The binder covered a helical face on a helix-hairpin-helix DNA-binding motif class 1 domain-containing protein from Polyangiaceae. Small and nonpolar side chains lined that face, with positively charged ones at its edge and in a nearby loop.

Target sequence: MLDGGIADAEVPATAVLPDGRVVLNLASAEDLRRLPGIGPTKAAGILALRMKLKRFRKIEDLRRVKGIGRRSLERLRPLCVVDPP

Starting 94-residue minibinder: SNQAEEDDNLSDEEIVARANQNLAKVDSLIRKNPDGSADEPLKFMKGLSTNQGYVIFADLEEKYKREAGAAKAMAFMKKVFIPIFDYKEALEAQ

This is the structural model for those sequences.
Amino acid sequence: MLDGGIADAEVPATAVLPDGRVVLNLASAEDLRRLPGIGPTKAAGILALRMKLKRFRKIEDLRRVKGIGRRSLERLRPLCVVDPP
Amino acid sequence: SNQAEEDDNLSDEEIVARANQNLAKVDSLIRKNPDGSADEPLKFMKGLSTNQGYVIFADLEEKYKREAGAAKAMAFMKKVFIPIFDYKEALEAQ
């Protein structure tokens, strides 16, 4: 198990990839609020939907969050991944 | 316009403030009897807007996740919030 400078002792919970994309199934509210157009209420809505679904299966699941429509989704698509690669 | 939710015209700051006014009550209802019926917390949560419910859920999830011994509260909270979110989503679809 390689310790590569990442905090291995705490089981990494990093939801931001080296290229800056946010991992939706790992993100905290703080991580999500870094996304454009995502304030406290939308971040909370994303977390609530994730809990209901157990996990996101595709980025289009975000459309079910109140206030995230098609245009918001297209802005978010290049900034997010559902799961770590 | 989607006026089914009272706070559709409110800023995030106003929604968070209203959620914070109810946070302690919801926390209390969840912790009061986490092995029991969800009826009392569900009744209270139905009176709050969808966005207030989201904010309260996110705050309590983070709180319980970090708190030793809060696993029952976390599980019960999810049992309460899933039906609320289903109820609210169904209202918006009408």

Every structure and change in binding described here came from computation, with nothing measured. Each candidate carried a pair of replacements in the binder and was compared with the current lead, initially the starting design. Residues are the binder's unless assigned to the target.

The first candidate, D12I/E89Y, replaced D12, which packed on target P40 and T41 and hydrogen-bonded to the latter, and E89, which formed salt bridges with target K52 and R64. It was predicted to be severely damaging. No reliable pose emerged, perhaps because isoleucine cannot hydrogen-bond through its side chain and tyrosine lacks the charge.

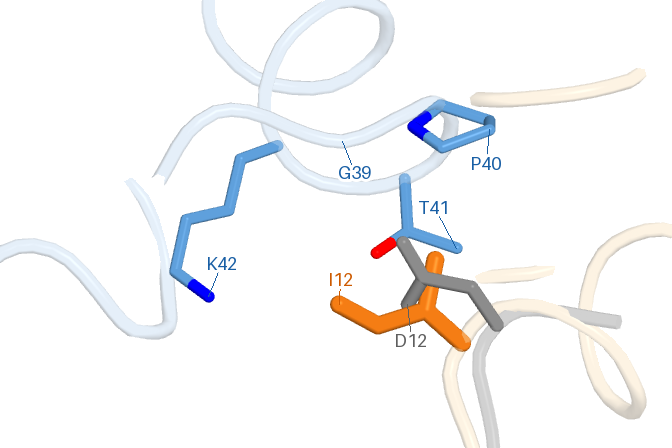
D12I overlaid on the lead's pose near target P40 and T41, with the old side chain gray, the new one orange and target residues blue. Here and below, any dashes link polar atoms that lie close in one sampled model; a bond that most other predictions lack is treated as absent in the text.

A24D/A68K changed alanines that had no consistent target contact. The pair was predicted to destabilize the complex. Neither new residue engaged the target, but E89 lost its bridge to target K52, and F85 traded target M51 for L49 and K52. Any effect was presumably indirect.

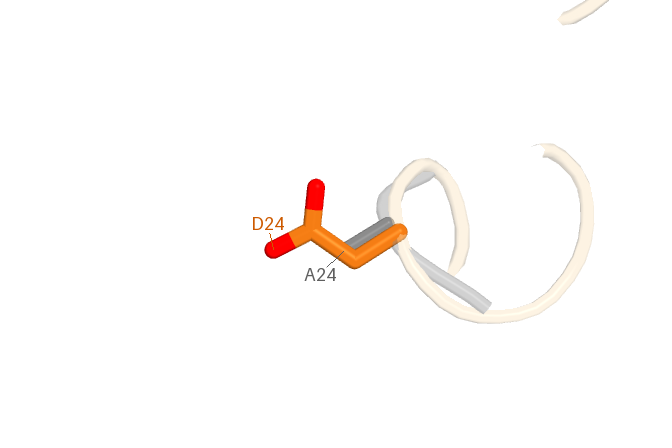
A24D, with no target residue close enough to draw.

F57 rested on target L47, A48 and M51, and F57E/E89G replaced it along with the salt-bridging E89. Heavy damage was predicted, with no dependable pose. A charge probably suited that nonpolar patch poorly, while glycine surrendered the bridges and may have loosened its helix.

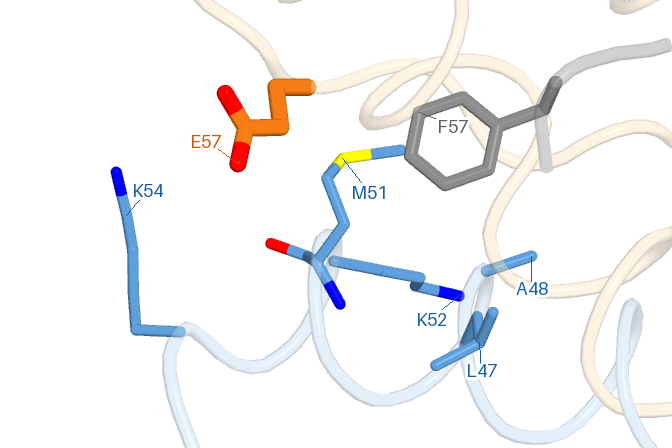
F57E overlaid on the lead's pose near target L47, A48 and M51.

In D8Y/I15A, the outgoing aspartate paired with target K66 and the isoleucine lay against target T41. This was predicted to destabilize the complex greatly, and its pose was uncertain. Lost charge pairing, reduced packing or both could have been responsible.

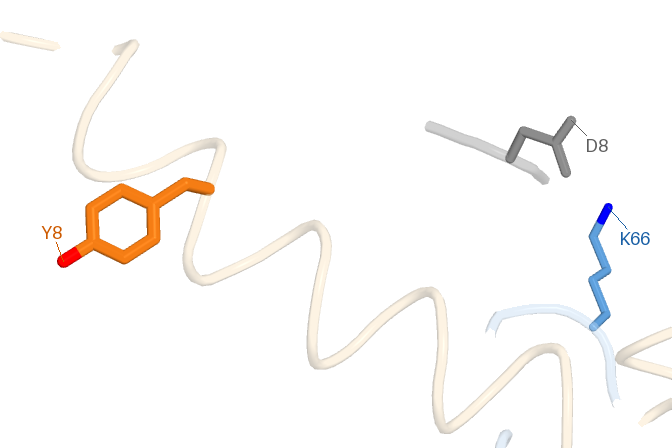
D8Y overlaid on the lead's pose beside target K66.

Y54Q/E92S altered Y54, which spanned target A44, G45, A48 and K66, and E92, a salt-bridge partner of that lysine. It was predicted to be very damaging. The binder shifted: Q54 kept only target A44 and A48, S92 made no lasting contact, and D12 and I15 stopped packing on target T41. Glutamine probably could not cover the flat surface as a ring had.

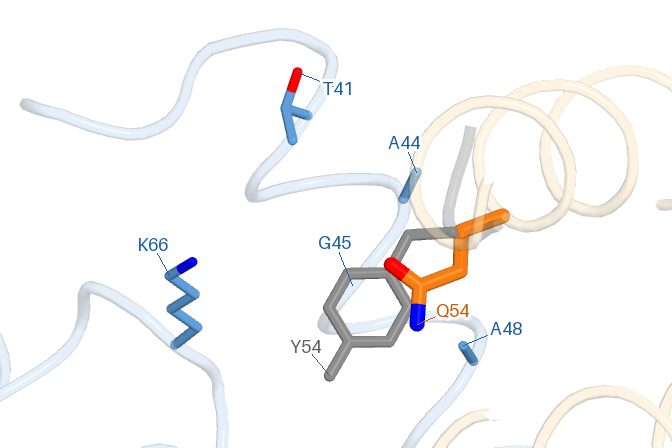
Y54Q near target A44, G45, A48 and K66.

E5M/Y54Q combined the same tyrosine replacement with one at E5, which had no regular target partner. Strong destabilization was again predicted, this time without a trustworthy pose. The shared loss of Y54 was the likelier cause.

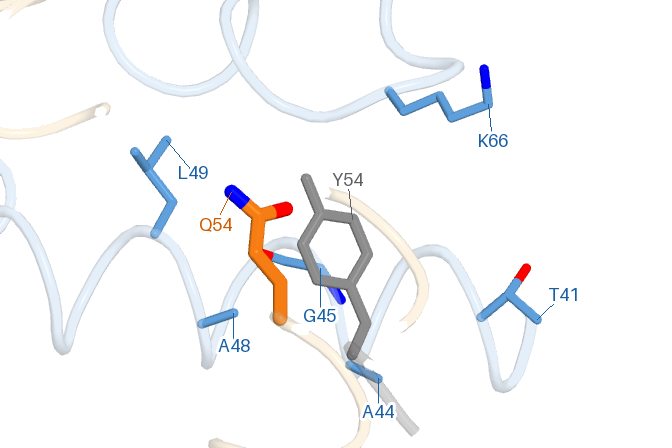
Y54Q overlaid on the lead's pose near target A44, G45 and A48.

F57Y/E89N added a hydroxyl to the ring on the target's nonpolar patch and neutralized the partner of target K52 and R64. The result was predicted to be highly damaging. Y57 retained target A48 and M51 but lost L47, and N89 only grazed target K52. Even similar shapes apparently could not preserve the packing and charge pairing.

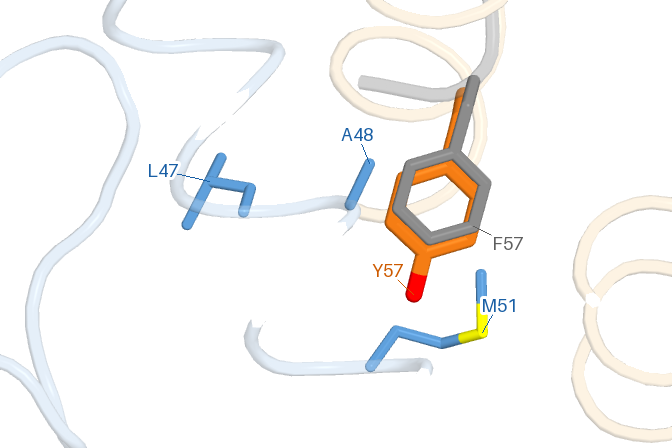
F57Y beside target L47, A48 and M51.

V55 packed on target T41, and D86 bridged to target K52. Replacing them in V55L/D86V was predicted to destabilize the complex severely, leaving no credible pose. Leucine may have crowded the threonine, and valine could not balance the lysine's charge.

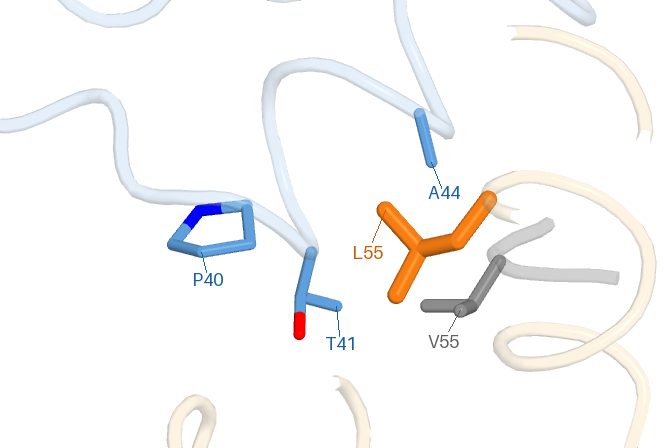
V55L near target P40, T41 and A44.

I15T/V16I changed neighbors in the second helix, where I15 packed on target T41 and V16 just reached target P40. This was predicted to be advantageous, and it became the current lead. T15 only brushed target T41, while I16 now packed on the target proline. Its extra carbon plausibly filled a gap against that nonpolar ring.

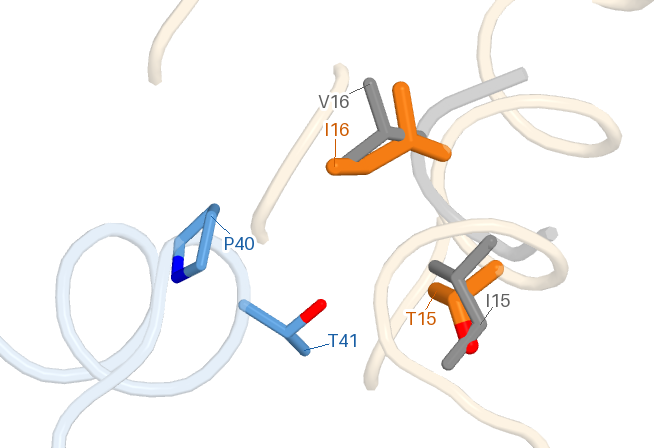
I15T and V16I beside target P40 and T41.

G53L/A58V enlarged G53, which lacked stable target contact, and A58, which sat on target A44. Predicted to stabilize the complex, it became the current lead, carrying all four replacements forward. V58 reached target L47 as well as A44, although D12 lost its packing and backbone hydrogen bond with target T41. L53 remained without a target partner. Added nonpolar contact or a firmer helix without glycine could explain the gain.

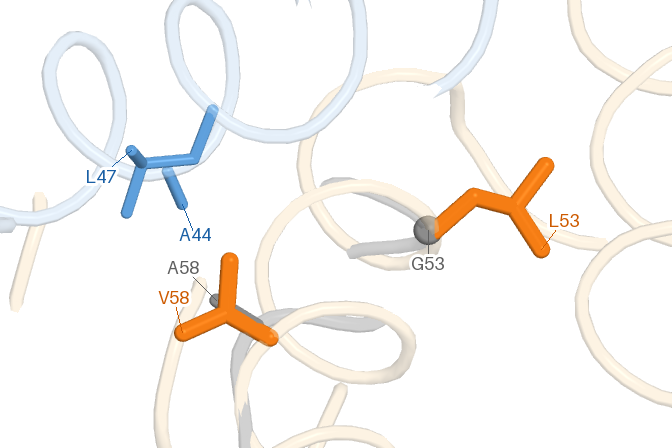
A58V and G53L, with target A44 and L47.

T50A/E89D shortened T50, which in this lead packed on target K66, and E89, still bridging target K52 and R64. It was predicted to be severely damaging. A50 scarcely met target K66, and D89 bridged only target K52. Y54 also lost the packing on target V65 and K66 and the hydrogen bond to that lysine's backbone that it had in the lead. Shorter side chains seemingly could not hold the target's loop.

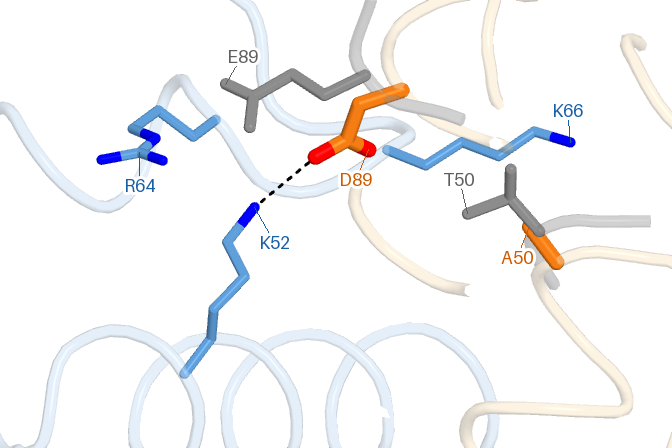
E89D and T50A near target K52, R64 and K66.

D12W/Y54V replaced D12, still packing on target P40 and hydrogen-bonding to target T41, and Y54, which linked the target's helix and loop. A large destabilization was predicted, and no convincing pose appeared. Tryptophan may have been too bulky, and valine too short to reach the loop.

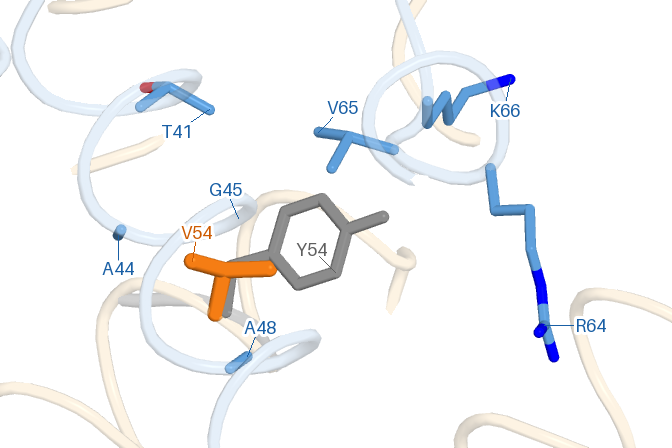
Y54V overlaid on the lead's pose near target A44, A48, V65 and K66.

D12W/Y54Q changed the same residues, with glutamine in place of the ring spanning helix and loop. It too was predicted to be very damaging and gave no reliable pose. Glutamine's greater length and polarity apparently could not compensate, though tryptophan may have shared the blame.

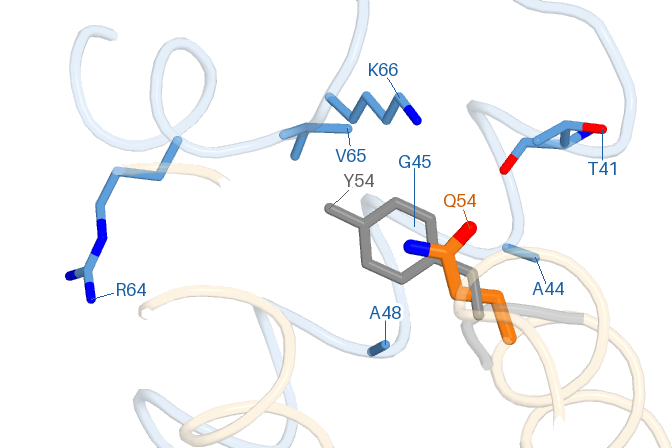
Y54Q near target A44, A48, V65 and K66.

A4 and T15 made only glancing contact with target K66 and T41, respectively. A4E/T15V was predicted to be tolerated, leaving the lead unchanged. E4 formed a salt bridge with target K66, while V15 remained marginal. An exposed bridge may add little, since water competes for both charges.

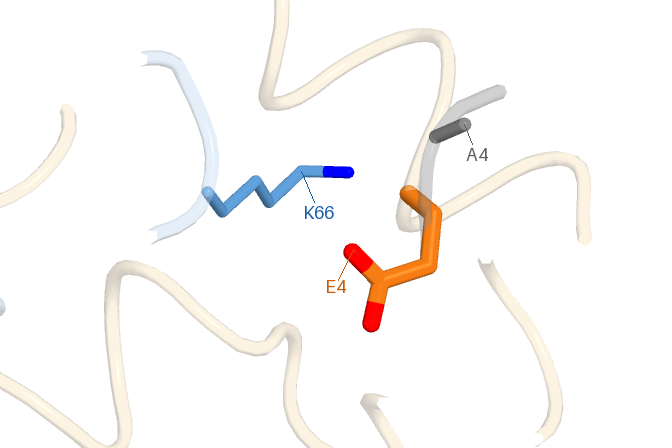
A4E beside target K66.

T15I/D35G restored isoleucine where threonine skimmed target T41 and replaced a loop aspartate with no steady target partner. The predicted effect was neutral, and neither was kept. I15 packed on target T41 again, and G35 stayed unengaged. Position 15 thus seemed permissive, hinting that I16 had supplied the earlier gain.

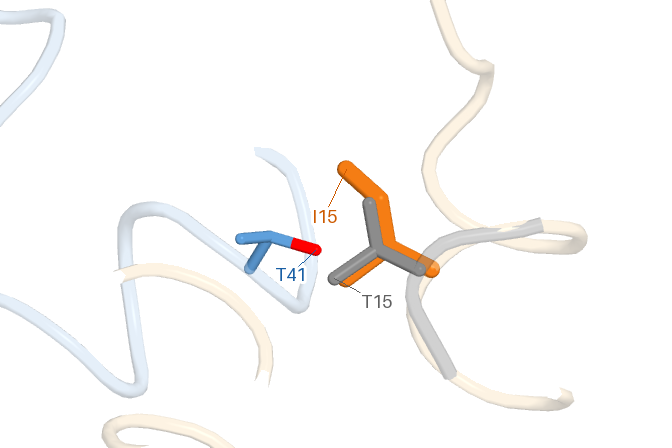
T15I beside target T41.

D12Y/K78W put aromatic rings in place of D12, at target P40 and T41, and K78, which leaned on target M51. It was predicted to destabilize the complex greatly, with the pose unresolved. As with isoleucine and tryptophan at position 12, losing a small polar group may have mattered, though K78W could also have contributed.

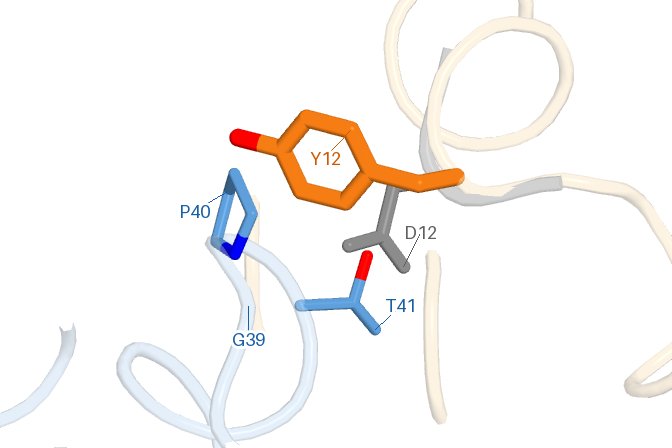
D12Y overlaid on the lead's pose near target G39, P40 and T41.

Q3R/F85L changed Q3, which had no persistent target contact, and F85, which covered target A48 and M51. The pair was predicted to be tolerated but did not displace the lead. R3 found no partner, and L85 kept only target A48, suggesting that a smaller nonpolar side chain sufficed there.

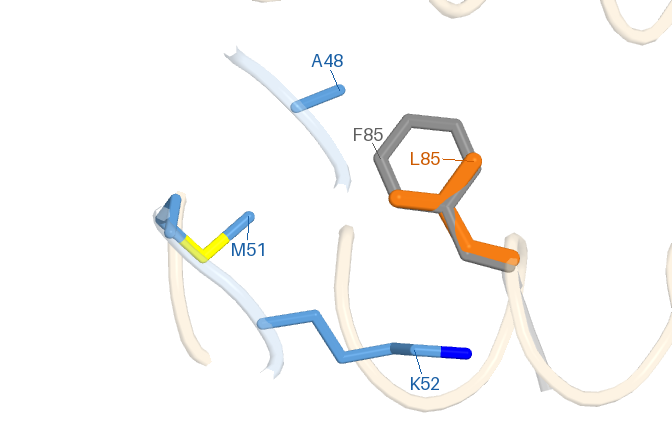
F85L near target A48, M51 and K52.

Q3L/T50L replaced that same unengaged glutamine and the threonine against target K66. Severe damage was predicted. L3 stayed unengaged, L50 hardly met the lysine, and Y54 again lost its packing and hydrogen bond with the target's loop. New contacts from F57 to target L47 and M74 to target M51 did not compensate. Since both alanine and leucine accompanied this loss, threonine's shape or hydroxyl may have helped seat the loop.

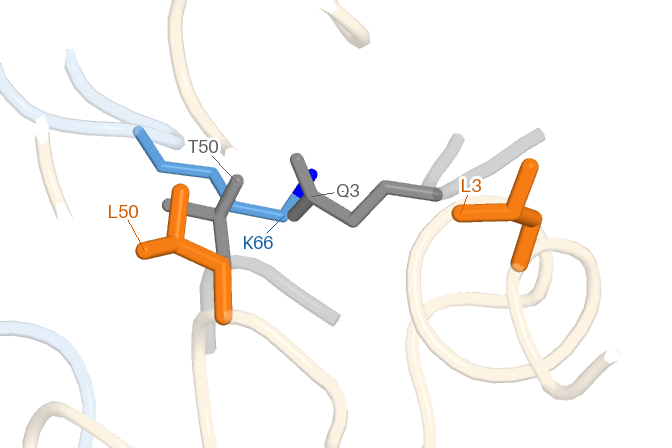
T50L and Q3L, with target K66.

The best design overall was I15T/V16I/G53L/A58V, predicted to be far more stable in complex than the start, with a confidently modelled interface.

Final sequence: SNQAEEDDNLSDEETIARANQNLAKVDSLIRKNPDGSADEPLKFMKGLSTNQLYVIFVDLEEKYKREAGAAKAMAFMKKVFIPIFDYKEALEAQ

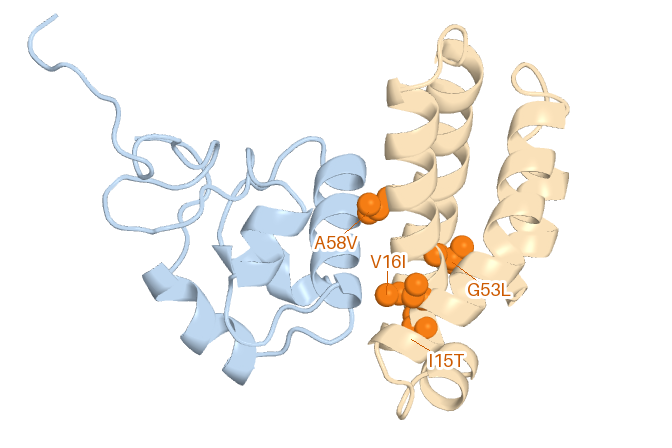
The final complex, with the target pale blue, the binder pale orange and side chains differing from the start as orange spheres.

Because replacements came in pairs, individual preferences remain inferences. The predictions favored nonpolar coverage of the target's helix: Y54 over target A44, G45 and A48, V58 against target A44 and L47, and F57, I82, F85 and the stem of K78 around target M51. They also favored I16 on target P40, with the small, polar D12 hydrogen-bonding to target T41. At the target's loop, the favored arrangement was T50 against target K66, with the Y54 ring reaching target V65 and hydrogen-bonding to the loop's backbone.

Along the positive edge, the predictions favored acids: D86 for target K52, the longer E89 for target K52 and R64, and E92 for target K66. Position 15 accepted threonine, valine or isoleucine, and position 85 accepted leucine. The changes to avoid, on this computed evidence, were removing Y54 or T50, putting bulky or nonpolar groups at position 12, making position 57 more polar, and shortening or neutralizing the acids that met the target's positive charges.